Biochemist: The target is a Bacillaceae protein, the endospore appendages core domain-containing protein, or possibly one domain of it: MHGRKNGKQRPLCIAFPAPVSCPPCSSVCNVVCNEICGNILLNDRVMNLEIWKRGIIGKSTVTVAVFNSTMSNSSIKVTIIRVIGNPVEFIVPFGNTLSTTVDDAKSVIVSQENVGSTEGKYCLEVCFAVSG

The starting design is an antibody Fv: VH: QVQLQESGPGLVKPSQTLSLTCSFSGFSLASGQTNAGWIRQPSGKGLEWLAHIYWSGITYYNPSLKSRLTISKDTSKNQVSLKITSVTAADTAVYFCAHMELGFYYYDYWGQGTLVTVSS VL: DIQMTQSTSSLSASVGDRVTITCRASQSDVYFLNWYQQKPGKAVKLLIYYINQLASGVPSRFSGSGSGTDYTLTISSLQQEDFATYFCQQAWALPWTFGQGTKLEIK

How does it sit on the target?

Structural biologist: The structures and the shifts in binding are all computed, with no measurement to confirm them. Numbering runs sequentially along each chain, not by an antibody scheme. Heavy-chain CDR-H2 and CDR-H3 gather around a target loop carrying Glu113, Asn114 and Val115. Light-chain Tyr31, Phe32 and Trp92 cover a strand surface formed by the target's Asn48, Glu50 and Ile109.

Biochemist: What happens with heavy-chain S56N+I58T?

Structural biologist: In CDR-H2, Ser56 hydrogen-bonds to the target's Asn114, and Ile58 rests against its Val115. The design scores above the start and becomes the parent sequence, on which further changes are made. Thr58 still meets target Val115, while Asn56 only grazes it and the hydrogen bond is gone. A smaller, more polar residue may suit position 58, but the contacts don't explain the gain, and neither change can be credited alone.

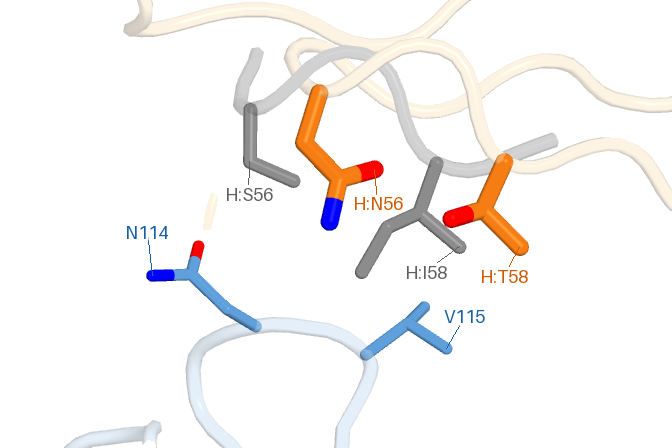
Heavy-chain S56N+I58T beside target Asn114 and Val115, with old side chains gray, new ones orange and target residues blue. Here and below, any dashes link polar atoms that lie close in one sampled model; the text counts only contacts that most of the models share.

Biochemist: And light-chain L94F?

Structural biologist: Leu94, in CDR-L3, lies against the target's Met47. With phenylalanine the design is less likely to bind, by the model, so leucine stays. No reliable placement of the antibody emerges, which leaves the cause unclear.

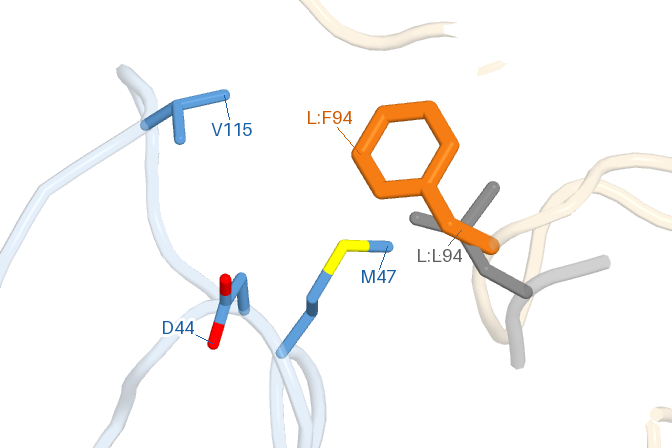
Light-chain L94F with target Asp44, Met47 and Val115.

Biochemist: What about heavy-chain L102R?

Structural biologist: Leu102 in CDR-H3 sets a hydrophobic side chain against the target's Glu113. This design scores far above the parent sequence, and the change is carried forward. Arginine keeps the contact and adds a salt bridge, so pairing the carboxylate with a positive charge probably explains the gain. Elsewhere, heavy-chain Asn56 settles against target Asn114, and heavy-chain Tyr60 leaves target Asp44.

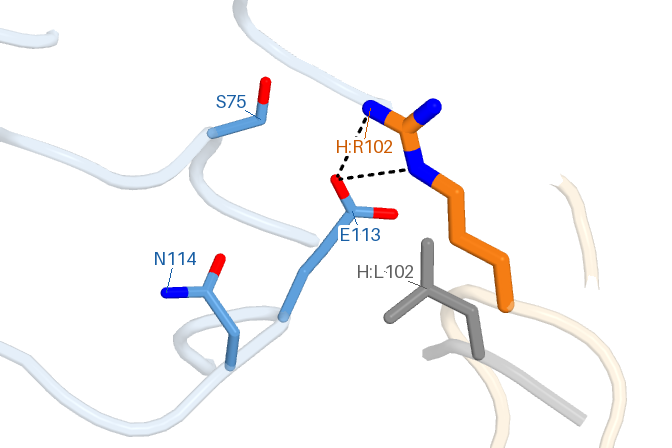
Heavy-chain L102R with target Ser75, Glu113 and Asn114.

Biochemist: How does light-chain D29Y fare?

Structural biologist: Asp29 in CDR-L1 forms a salt bridge with the target's Lys53 but also sits near its negatively charged Glu50. The result is about level with the parent sequence, which keeps aspartate. Tyr29 leans on target Glu50, while light-chain Tyr31 loses its hydrogen bond and packing there, and light-chain Gln53 leaves target Pro87. Relief from repulsion may offset the lost salt bridge and other contacts.

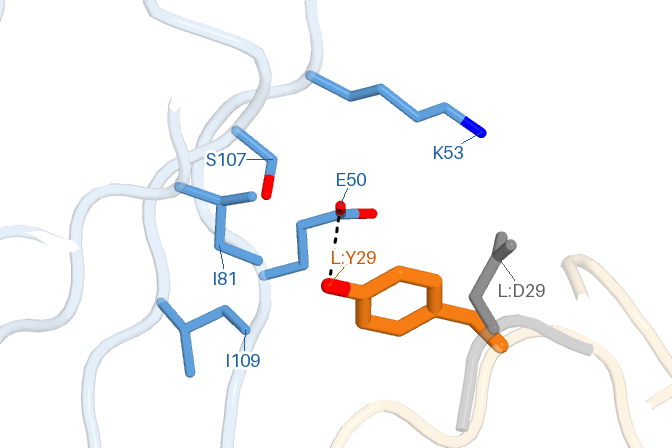
Light-chain D29Y with target Glu50, Lys53 and Ile109.

Biochemist: What does heavy-chain Y54G do?

Structural biologist: Tyr54 in CDR-H2 spans the target's Glu113, Asn114 and Val115. Glycine scores far below the parent sequence and is not kept. The model cannot place this complex with confidence. Presumably removing the ring takes away a broad support for the target loop, and glycine may also loosen CDR-H2.

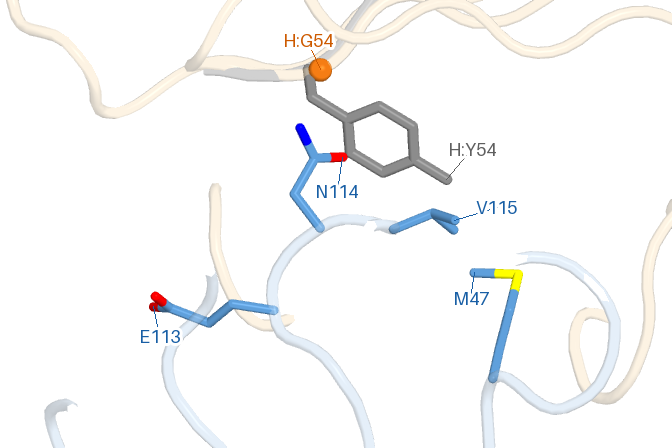
Heavy-chain Y54G with target Met47, Glu113, Asn114 and Val115.

Biochemist: And next door, heavy-chain W55F?

Structural biologist: In the parent sequence, Trp55 only brushes the target's Glu113 and Asn114. By the model, phenylalanine makes binding more likely, and it joins the parent sequence. Phe55 makes fuller contact with both residues, suggesting that the smaller ring fits more closely against this loop.

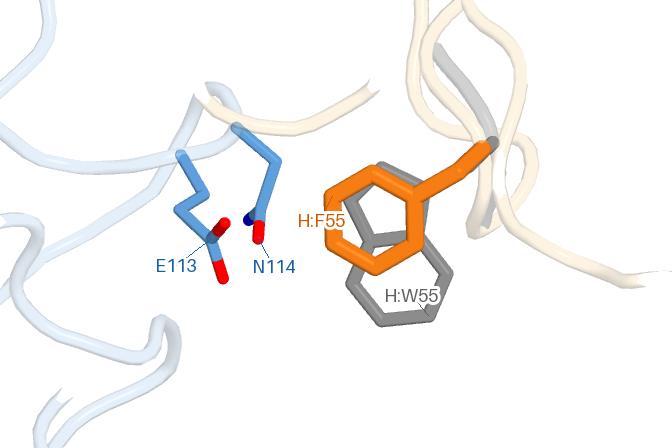
Heavy-chain W55F with target Glu113 and Asn114.

Biochemist: What comes of heavy-chain R102S?

Structural biologist: Arg102 lies along the target's Glu113 and pairs with its charge. The serine design scores far below the parent sequence, so arginine remains. Ser102 hydrogen-bonds to that glutamate's backbone, but the salt bridge disappears, as does heavy-chain Tyr54's contact with it. Heavy-chain Tyr60 and Tyr105 gain contacts with target Asp44 and Asn48, respectively, apparently without compensating. Together with leucine, serine points to the value of a long, positive side chain here.

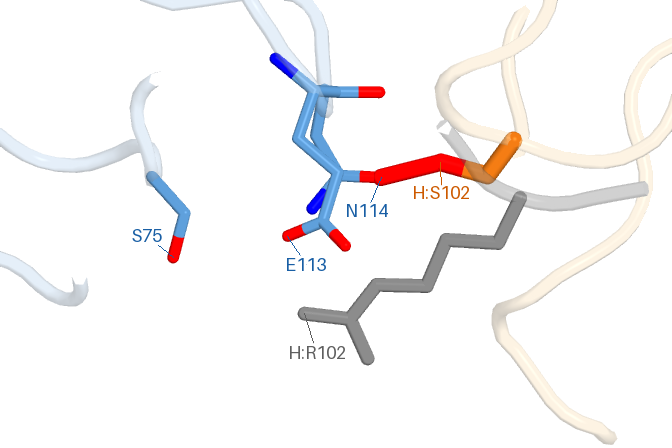
Heavy-chain R102S with target Ser75, Glu113 and Asn114.

Biochemist: What does light-chain L94F give on the current parent sequence?

Structural biologist: Leu94 still touches the target's Met47. This time the design scores about the same, and leucine is retained. Phe94 reaches both Met47 and Val115 on the target. Heavy-chain Thr58 trades its packing against that valine for a hydrogen bond to its backbone, and heavy-chain Tyr60 and Tyr105 pick up target Asp44 and Asn48. The effect may depend on the surrounding sequence, but the larger ring offers no predicted advantage in either setting.

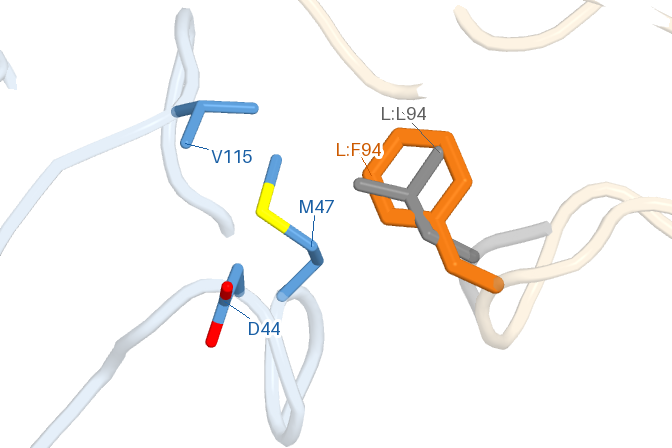
Light-chain L94F beside target Asp44, Met47 and Val115.

Biochemist: How about light-chain F32E?

Structural biologist: Phe32 in CDR-L1 covers the target's Asn48. The model makes this design far less likely to bind, and it is set aside. Glu32 hardly reaches that asparagine, although light-chain Tyr50 gains contacts with target Thr79 and Ile81. The likely cost is losing the ring's surface while introducing a charge with no partner.

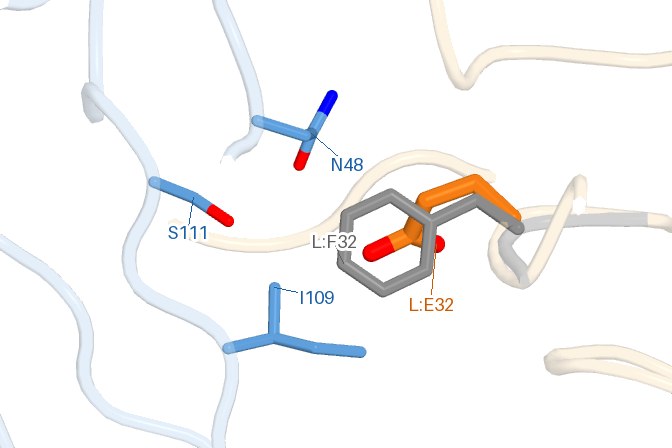
Light-chain F32E with target Asn48, Ile109 and Ser111.

Biochemist: And heavy-chain F104I?

Structural biologist: Phe104 in CDR-H3 has only glancing contact with the target's Lys77 and Glu89. The design roughly ties with the parent sequence, which stands. Ile104 just skims the lysine, so this side chain probably contributes little to the interface in either form.

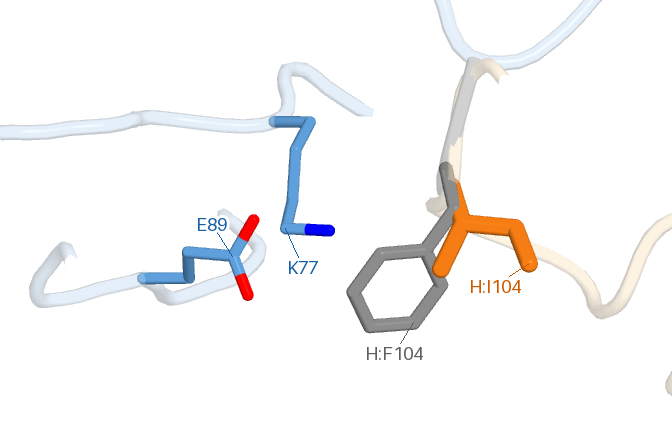
Heavy-chain F104I with target Lys77 and Glu89.

Biochemist: What follows from heavy-chain Y105R?

Structural biologist: Tyr105 in CDR-H3 rests on the target's Ser111 and hydrogen-bonds to the backbone of its Gln112. Predicted binding is essentially unchanged, so tyrosine stays. Arg105 preserves the backbone bond and replaces the serine contact with a hydrogen bond to target Asn48, which looks like an even trade.

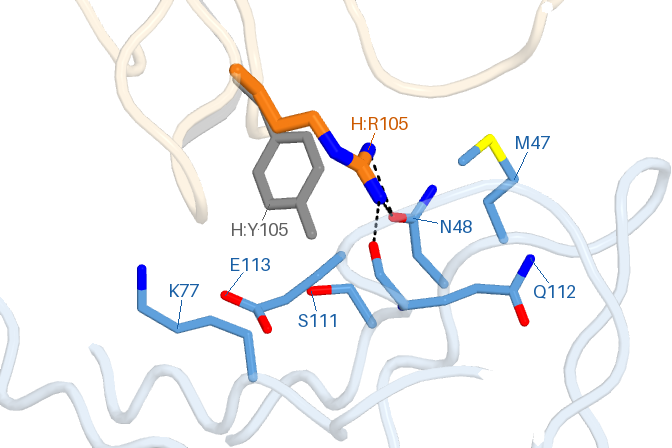
Heavy-chain Y105R with target Asn48, Ser111 and Gln112.

Biochemist: Where does light-chain F32Q land?

Structural biologist: It again replaces the ring over the target's Asn48. The design scores below the parent sequence and is dropped. Gln32 hydrogen-bonds to that asparagine, while heavy-chain Arg102 loses its close packing with target Glu113. Since neutral glutamine also falls short, charge is unlikely to be the whole problem with glutamate at position 32. Aromatic contact seems worth more here than a hydrogen bond.

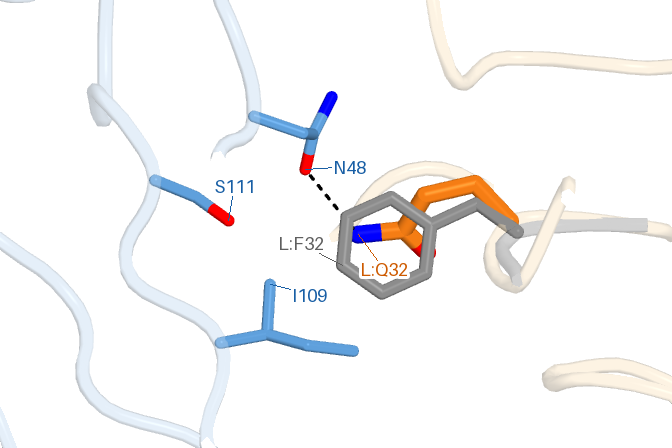
Light-chain F32Q with target Asn48, Ile109 and Ser111.

Biochemist: What about heavy-chain N56Q?

Structural biologist: Asn56 sits against the target's Asn114. Lengthening it by a methylene makes binding less likely, by the model, so asparagine is kept. Gln56 hydrogen-bonds to target Asn114, and heavy-chain Thr58 also touches and bonds to that residue, leaving target Val115. Losing the valine contact, or restraining a more flexible side chain, may cost more than the new bonds return.

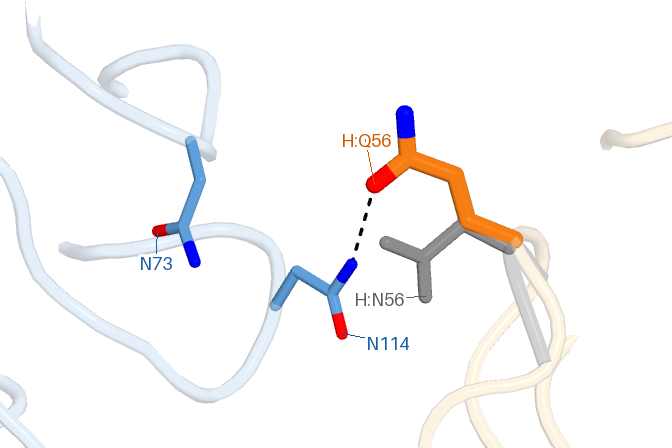
Heavy-chain N56Q with target Asn73 and Asn114.

Biochemist: And the combination heavy-chain Y105K + light-chain W92N?

Structural biologist: Tyr105 meets the target's Ser111 and Gln112. Trp92, in CDR-L3, spreads across the target's Asn48, Leu49 and Ile109, and its backbone hydrogen-bonds to that asparagine. The pair scores far below the parent sequence, and neither change is kept. There is no trustworthy structure to read contacts from. Because position 105 tolerates arginine, the lost tryptophan is the stronger suspect, but lysine is not arginine and neither change is isolated.

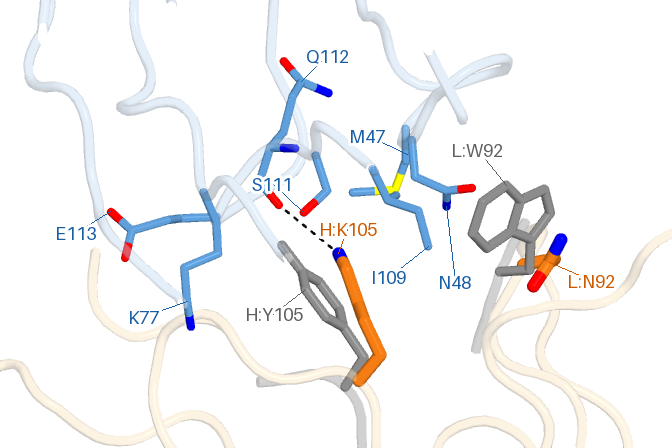
Heavy-chain Y105K + light-chain W92N with target Asn48, Ile109, Ser111 and Gln112.

Biochemist: How does light-chain D29N compare?

Structural biologist: Asp29 is attracted by the target's Lys53 and repelled by its Glu50. Asparagine scores on a par with the parent sequence, which is left as it is. Asn29 makes only faint contact with the lysine. Removing the charge probably cancels attraction and repulsion together, consistent with the tyrosine result.

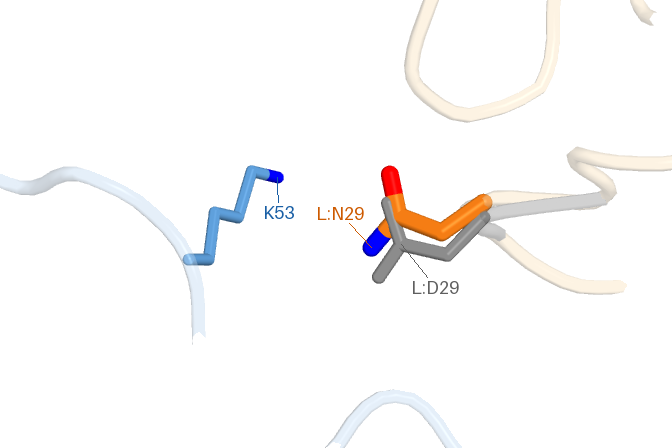
Light-chain D29N with target Lys53.

Biochemist: What happens with heavy-chain G103L?

Structural biologist: Gly103 in CDR-H3 hydrogen-bonds through its backbone to the target's Lys77. Leucine scores below the parent sequence, so glycine remains. Leu103 keeps the bond and adds contacts with target Ile91 and Glu113, and light-chain Tyr50 gains a hydrogen bond to target Lys77. Those contacts don't account for the decline. Perhaps the loop favors a backbone shape that glycine adopts more easily.

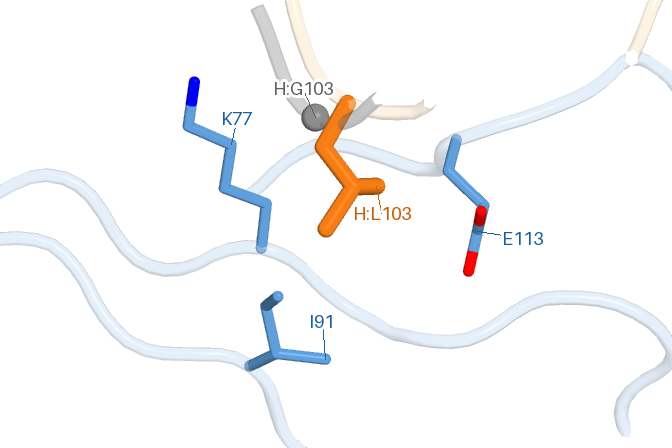
Heavy-chain G103L with target Lys77, Ile91 and Glu113.

Biochemist: Which design comes out best overall?

Structural biologist: The one with heavy-chain W55F+S56N+I58T+L102R and an unchanged light chain. It scores far above the start, and its interface is predicted with confidence. Its sequence is: VH: QVQLQESGPGLVKPSQTLSLTCSFSGFSLASGQTNAGWIRQPSGKGLEWLAHIYFNGTTYYNPSLKSRLTISKDTSKNQVSLKITSVTAADTAVYFCAHMERGFYYYDYWGQGTLVTVSS VL: DIQMTQSTSSLSASVGDRVTITCRASQSDVYFLNWYQQKPGKAVKLLIYYINQLASGVPSRFSGSGSGTDYTLTISSLQQEDFATYFCQQAWALPWTFGQGTKLEIK

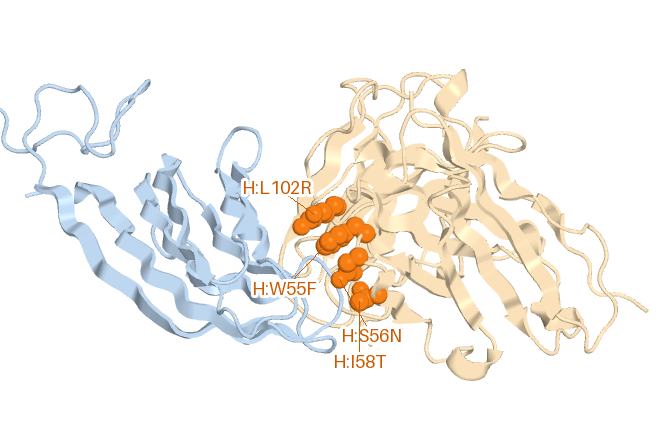
The whole final complex, with the target pale blue, the binder pale orange and side chains that differ from the start as orange spheres.

Biochemist: So what does this target want from a binder?

Structural biologist: The predictions favor a hold on two patches. At the target loop from Glu113 to Val115, they favor a long, positive side chain at heavy-chain 102, where arginine pairs with the glutamate. They also favor aromatic rings at heavy-chain 54 and 55, with phenylalanine ahead of tryptophan at 55. Heavy-chain Asn56 and Thr58 are favored as a pair, and glycine is preferred to leucine at heavy-chain 103.

On the strands around the target's Asn48, the predictions favor aromatic cover from light-chain Phe32 and probably Trp92, with light-chain Leu94 sufficient against the target's nearby Met47. There is some latitude at light-chain 29 and heavy-chain 104, and heavy-chain 105 accepts tyrosine or arginine, both of which bond to the backbone of target Gln112.

The predictions argue against giving up the salt bridge to target Glu113, replacing heavy-chain Tyr54 with glycine or light-chain Phe32 with a polar residue, and enlarging heavy-chain Asn56 or Gly103. An added hydrogen bond or contact does not by itself make binding more likely in the model, which appears to favor matched charge and closely fitting rings.